# Fitting a nanobody to a phage terminase small subunit

The surface covered by this nanobody lies on the small subunit of a phage terminase from Aureliella helgolandensis. It spans helices, strands and loops, mixing hydrophobic side chains with polar and charged ones.

Target sequence: MSNLKAKTEAKLAEPKTLDETNILSGADILTADKLRAVPVVTHEWKAGSQVYVAELTADERDELEQSWGDYKRERDEEDGIGFRAWCAAYCICDASRNRTFIGRQVEAAETIGKKRGKTASRIFNTAARINGLTKADIDELEKN

Starting nanobody: EVQLVESGGGLVQAGGSLRLSCVASGITSGLDYMAWYRQPPGNERDWVATIDLDELFYADSVKGRFTVSRDNAKNTLYLQMNSLEPEDTATYYCWDMLRQIWGQGTLVTVSS

All structures and binding changes here are computed, not measured, and reflect a prediction of each variant's interface. Numbering runs sequentially along each chain, without an antibody scheme. Each round mutates the binding loops (CDRs) of the baseline, the best binder so far.

## Round 1: Y33N and L98I

Are Y33N and L98I favourable or unfavourable for predicted binding?

Result: Unfavourable. CDR1 trades an aromatic ring for a small amide, and a CDR3 leucine becomes its isomer. Neither this variant nor the starting nanobody can be placed reliably on the target, so contacts offer no explanation. Both mutations are dropped.

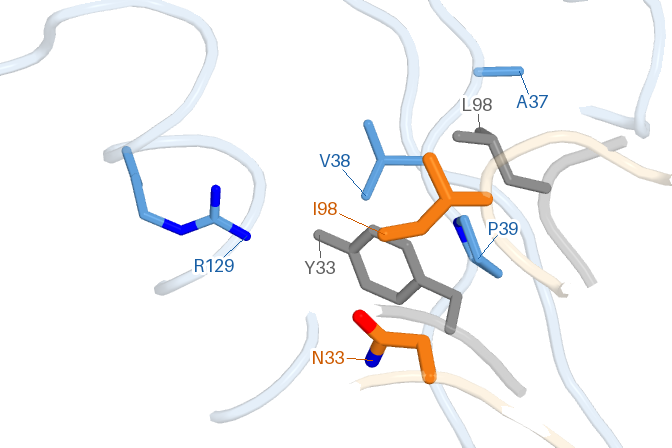
Y33N and L98I near target A37, V38, P39 and R129, with old side chains gray, new ones orange and target residues blue. Each close-up shows one of several predicted models, with close polar atoms joined by dashes; the text goes by what most predictions agree on, which may be fewer bonds.

## Round 2: E55Y and M97F

Briefly, what does pairing E55Y with M97F do to modelled binding?

Result: It impairs it. Aromatic rings replace a CDR2 acid and a flexible CDR3 methionine. The binder's placement remains uncertain, leaving the cause unknown and the baseline unchanged.

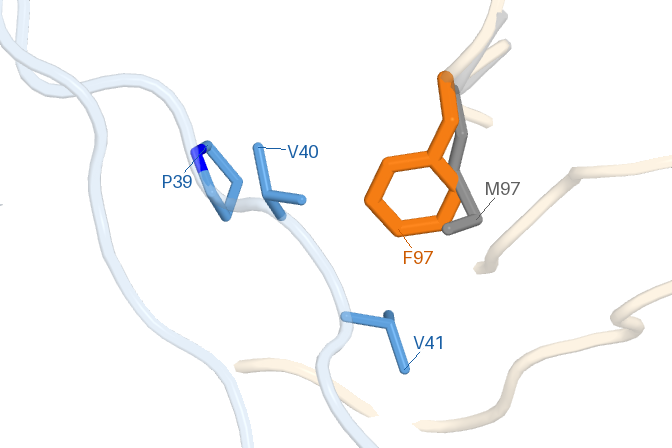
M97F near target P39, V40 and V41, with the old binder laid onto the new pose.

## Round 3: T28Q

Which direction does predicted affinity move with T28Q?

Result: Nowhere much; it roughly stays put. This CDR1 side chain grows longer but stays polar and uncharged, and there are still no dependable contacts to compare. The baseline keeps threonine.

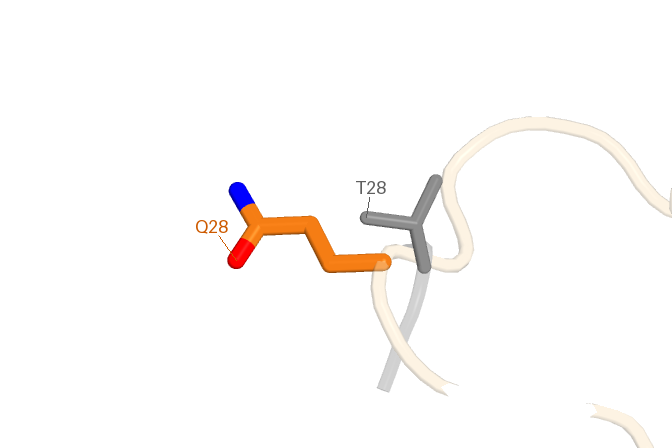
T28Q, with no target residue close enough to draw.

## Round 4: D52N and F57R

Does predicted binding survive D52N and F57R intact?

Result: No, it weakens. CDR2 loses a negative charge and swaps a hydrophobic ring for a positive side chain. Without a trustworthy pose, the decline cannot be traced to either, and the starting nanobody remains the baseline.

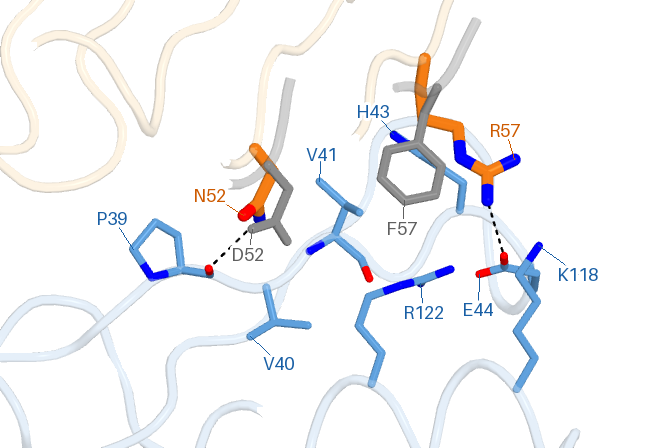
D52N and F57R near target P39, V41, H43, E44 and R122.

## Round 5: D32F and Y33W

How is computed binding affected by D32F and Y33W?

Result: Positively. The binder now takes a credible pose, with W33 in CDR1 resting against target V38 and P39 and hydrogen bonding to that proline's backbone. Tryptophan plausibly suits this spot by combining a broad hydrophobic face with a hydrogen bond donor. Binder F32 has no consistent partner, but the mutations arrive together, so neither takes sole credit. Both enter the baseline.

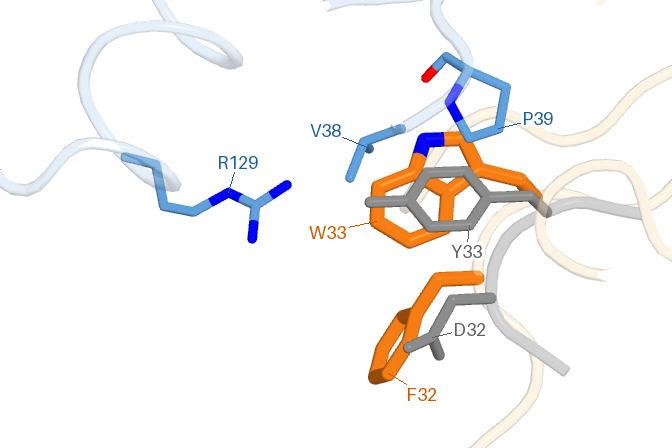
D32F and Y33W near target V38, P39 and R129.

## Round 6: T28Q, F57Y and Q100N

Are T28Q, F57Y and Q100N expected to be favourable or unfavourable for binding?

Result: Strongly unfavourable. In the baseline, binder F57 lies against target V41, H43 and R122, while binder Q100 hydrogen bonds to target Y52 and touches target A95. Binder T28 makes no lasting contact. With a hydroxyl added at 57, a shorter amide at 100 and a longer side chain at 28, the pose becomes unreliable, obscuring the cause. The set is rejected.

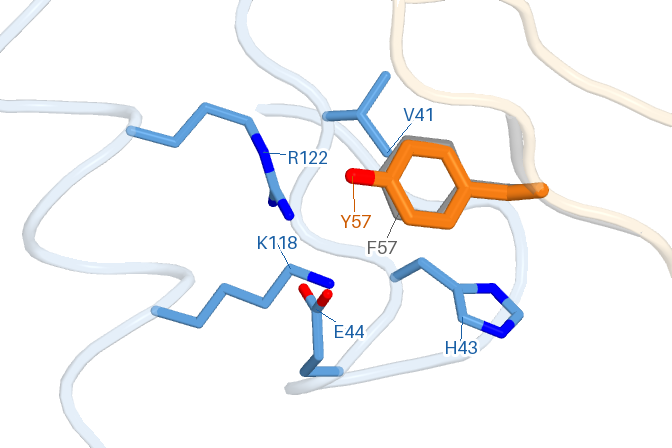
F57Y laid onto the earlier pose, near target V41, H43 and R122.

## Round 7: T28Q, F57Y and Y58R

In short, what does combining T28Q, F57Y and Y58R do to predicted binding?

Result: It improves it. The pose shifts, and binder Y57 keeps the ring's contacts with target V41 and H43 but leaves target R122. Binder Y58 only grazed target H43, and neither R58 nor Q28 on the binder finds a steady partner. Binder D52 also loses its hydrogen bond to the backbone of target V41.

These losses do not explain the gain. Two of the mutations also appear in round 6, so the accompanying changes evidently matter. All three are carried forward.

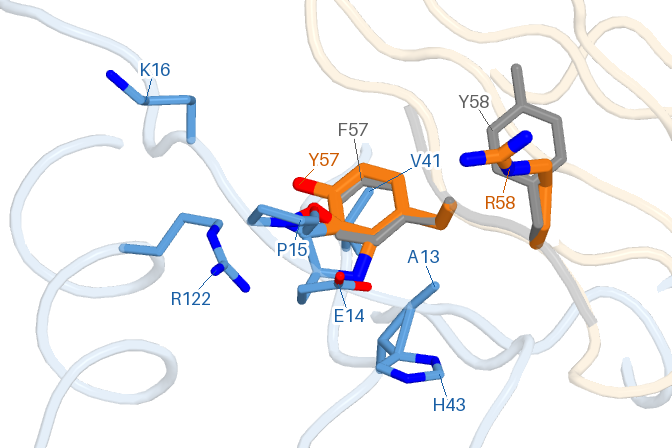
F57Y and Y58R near target E14, K16, V41, H43 and R122, with the old binder laid onto the new pose.

## Round 8: W33F, D52G and M97L

Which way does modelled affinity move with W33F, D52G and M97L?

Result: Downward. In a shifted pose, binder F33 still meets target P39 but, smaller and lacking tryptophan's ring NH, loses target V38 and the backbone hydrogen bond. Binder G52 gives up the aspartate's contact with target V41. Binder L97 preserves methionine's contacts with target P39, Q50 and Y52. Positions 33 and 52 are thus the likelier causes, though neither is isolated. The baseline stands.

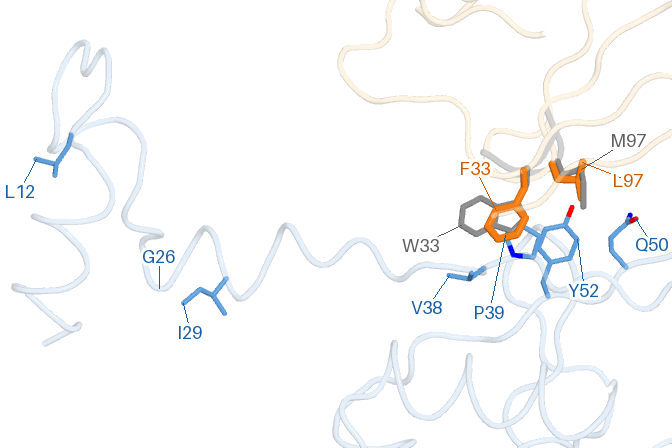
W33F and M97L near target V38, P39, Q50 and Y52.

## Round 9: L56N

Does computed binding survive L56N intact?

Result: No, it weakens sharply. Binder L56 has no stable contact with the target, yet a polar amide here leaves the whole placement in doubt. The leucine may help shape CDR2, although the contacts cannot show that. Leucine stays.

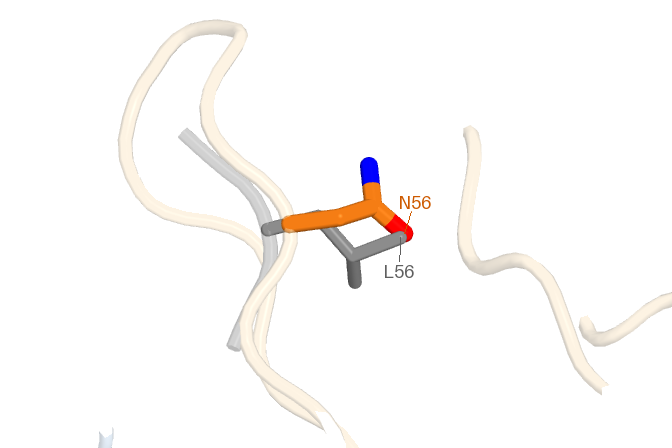
L56N laid onto the earlier pose, with no target residue near enough to draw.

## Round 10: D52A

How is predicted binding affected by D52A?

Result: Positively. Binder D52 sits against target V41, whereas alanine only brushes it as the pose adjusts. Removing a charge beside a hydrophobic valine may be worth more than the lost packing. Asparagine and glycine also remove that charge in rounds 4 and 8, but other mutations there could mask a benefit. D52A joins the baseline.

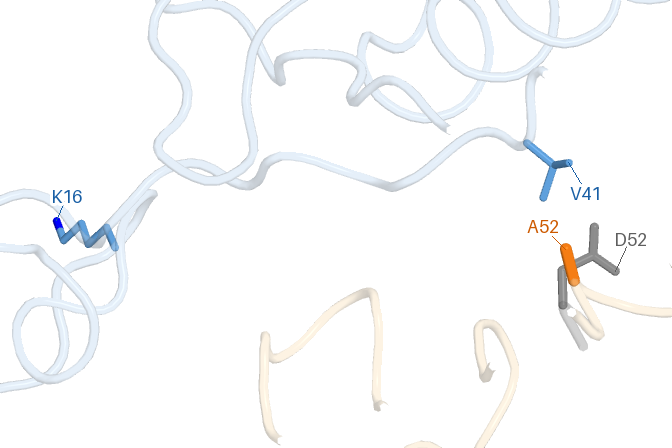
D52A near target K16 and V41.

## Round 11: L98A and Q100N

Are L98A and Q100N favourable or unfavourable for modelled binding?

Result: Favourable. Both CDR3 side chains shrink. Binder A98 still touches target P39, and binder N100 keeps target A95 while losing the hydrogen bond to target Y52.

As the pose shifts, gains appear in CDR1: binder S29 and the backbone of binder Q28 hydrogen bond to target D33, and binder W33 reaches target I29. A trimmer CDR3 may let CDR1 settle against this target helix. Both mutations are kept, including the Q100N rejected in different company in round 6.

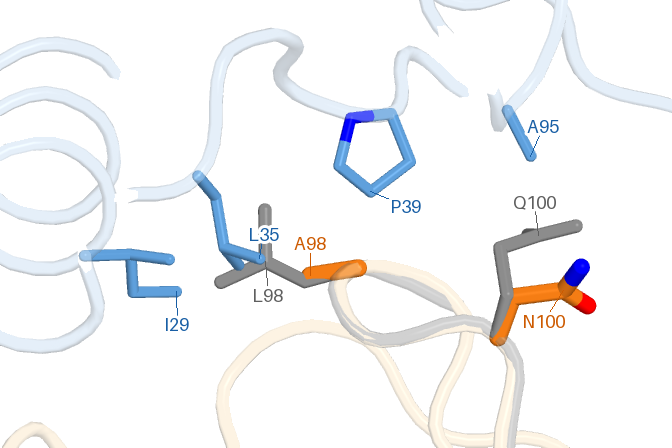
L98A and Q100N near target I29, L35, P39 and A95, with the old binder laid onto the new pose.

## Round 12: M97T

Briefly, what does M97T do to expected binding?

Result: It impairs it greatly. The binder adopts a different pose, in which T97 retains the contact with target Q50 and the backbone hydrogen bond to target Y52 but loses target P39. Short, branched threonine probably cannot bridge the proline and glutamine as long, flexible methionine does. Methionine stays.

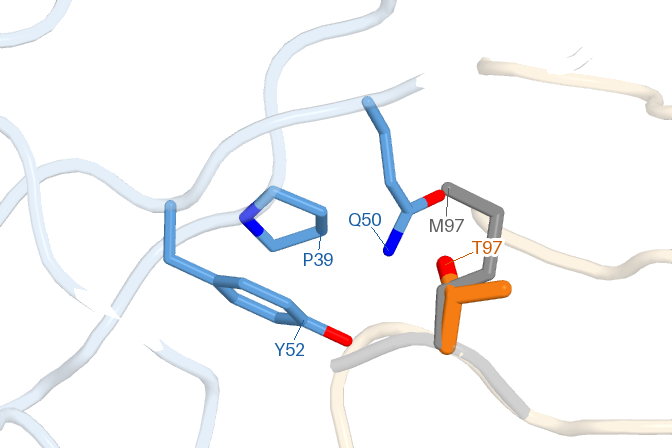
M97T near target P39, Q50 and Y52.

## Round 13: I27D and R99H

Which direction does computed affinity take with I27D and R99H?

Result: Steeply downward. In the baseline, binder R99 forms a salt bridge with target D33 and leans on target L35, while binder I27 skims the same aspartate. The variant cannot be positioned with confidence. Histidine is shorter and mostly neutral, and I27D could set one acid beside another, so either might spoil the charge match. Neither is kept.

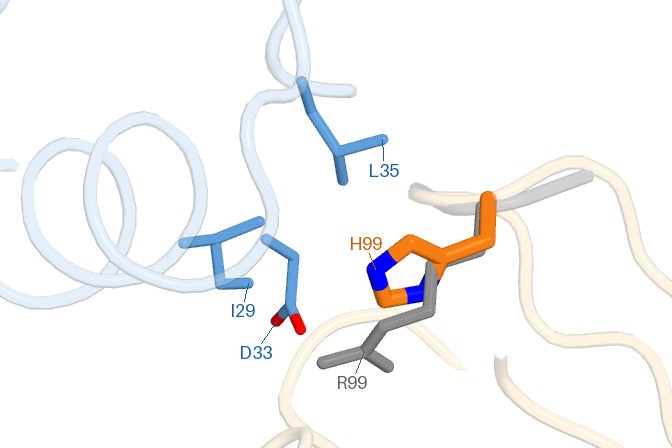
R99H laid onto the earlier pose, near target I29, D33 and L35.

## Round 14: A52L and Y57S

Does modelled binding come through A52L and Y57S intact?

Result: No, it weakens greatly, and no dependable pose remains. Serine removes the binder ring that covers target V41 and H43, while leucine adds bulk where alanine just reaches target V41. Lost packing, crowding or both could be responsible. The baseline holds.

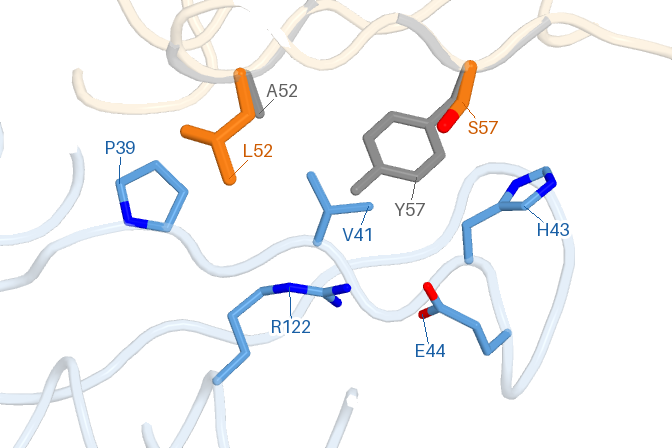
A52L and Y57S laid onto the earlier pose, near target P39, V41 and H43.

## Round 15: Q28V, A52L and A98E

How is expected binding affected by Q28V, A52L and A98E?

Result: Very negatively. The placement becomes uncertain, so only the old contacts offer clues. Glutamate brings a charge to where binder A98 meets the nonpolar ring of target P39, and leucine may again crowd target V41. Binder Q28 bonds to target D33 through its backbone, which valine could in principle also do. No single cause is isolated, and all three are dropped.

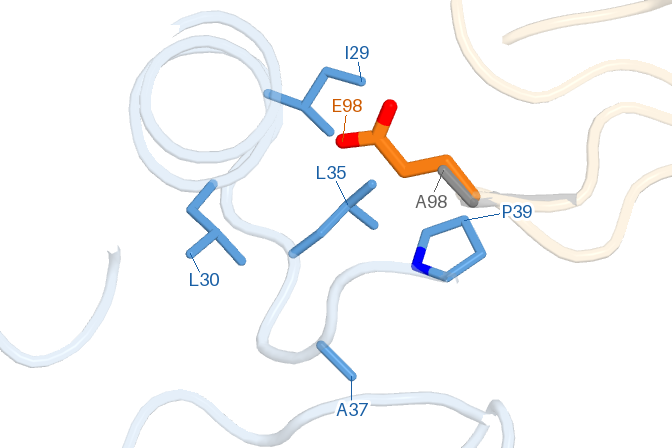
A98E laid onto the earlier pose, near target I29, L35 and P39.

## Round 16: S29N and L53F

Are S29N and L53F predicted to be favourable or unfavourable for binding?

Result: Highly unfavourable. Binder S29 nestles against target I29 and hydrogen bonds to target D33, a fit that the larger asparagine may disturb. Binder L53 has no regular target partner, though a ring there could alter CDR2. The variant's pose is too doubtful to test either idea, and the pair is discarded.

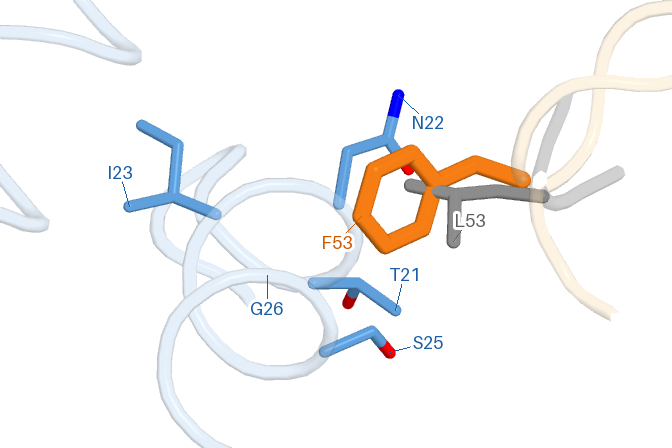
L53F laid onto the earlier pose, near target T21, N22, I23, S25 and G26.

## Round 17: Q28T and A98L

In brief, what effect do Q28T and A98L have on predicted binding?

Result: Essentially none. Both restore starting residues, and the pose shifts. Binder T28 hydrogen bonds to target D33, as the glutamine's backbone did, and binder L98 touches target I29 and L35 as well as P39. The extra packing brings no clear gain for the pair, suggesting that position 98 tolerates either size. The baseline is retained.

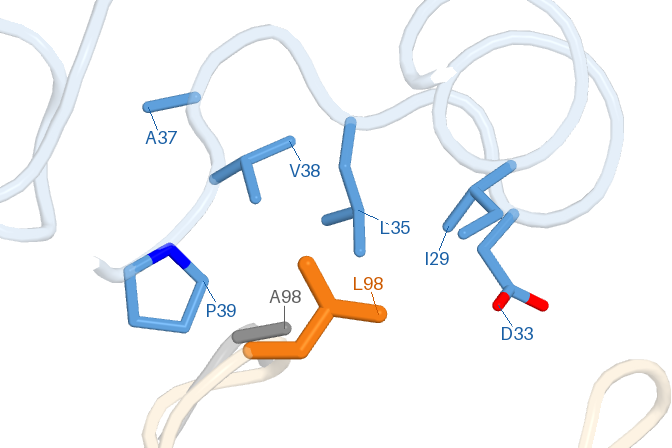
A98L near target I29, D33, L35 and P39.

## The best design

The design from round 11 is the best overall, carrying T28Q, D32F, Y33W, D52A, F57Y, Y58R, L98A and Q100N. Its predicted binding is far better than the starting nanobody's, although confidence in the modelled interface is only moderate.

Final sequence: EVQLVESGGGLVQAGGSLRLSCVASGIQSGLFWMAWYRQPPGNERDWVATIALDELYRADSVKGRFTVSRDNAKNTLYLQMNSLEPEDTATYYCWDMARNIWGQGTLVTVSS

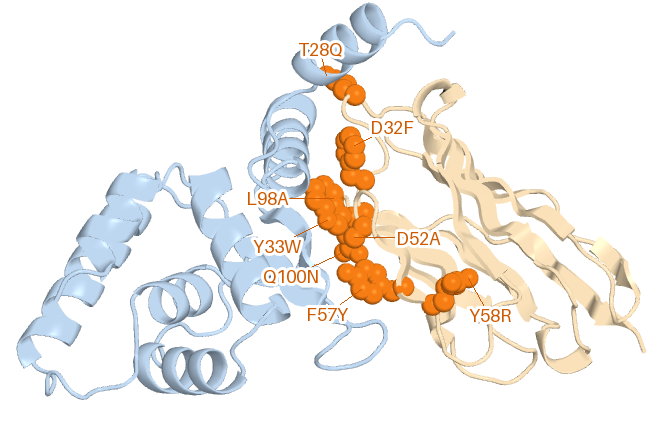
The whole final complex, with the target pale blue, the binder pale orange and side chains that differ from the start as orange spheres.

## What does this target want from a binder?

The predictions favour hydrophobic cover for target I29, V38 and P39. A tryptophan at binder position 33 spans this patch and hydrogen bonds to its backbone, while binder F32 also meets target I29. At binder position 97, a long methionine links target P39 and Q50.

Around target D33, they favour a small hydrogen bond donor at binder position 29 and a positive arginine at 99. Near target V41 and H43, they favour an aromatic ring at binder position 57 and a small, uncharged alanine at 52. Binder position 98 accepts nonpolar alanine or leucine. Binder W47 and W95 add packing, but neither is tested by mutation.

On single mutations, the predictions argue against threonine at binder position 97 and asparagine at 56, even though L56 has no steady hold on the target. Less certainly, because the mutations come in groups, they discourage smaller side chains at 33, losing the ring at 57 or the arginine at 99, extra bulk at 29, 52 or 53, and acids at 27 or 98.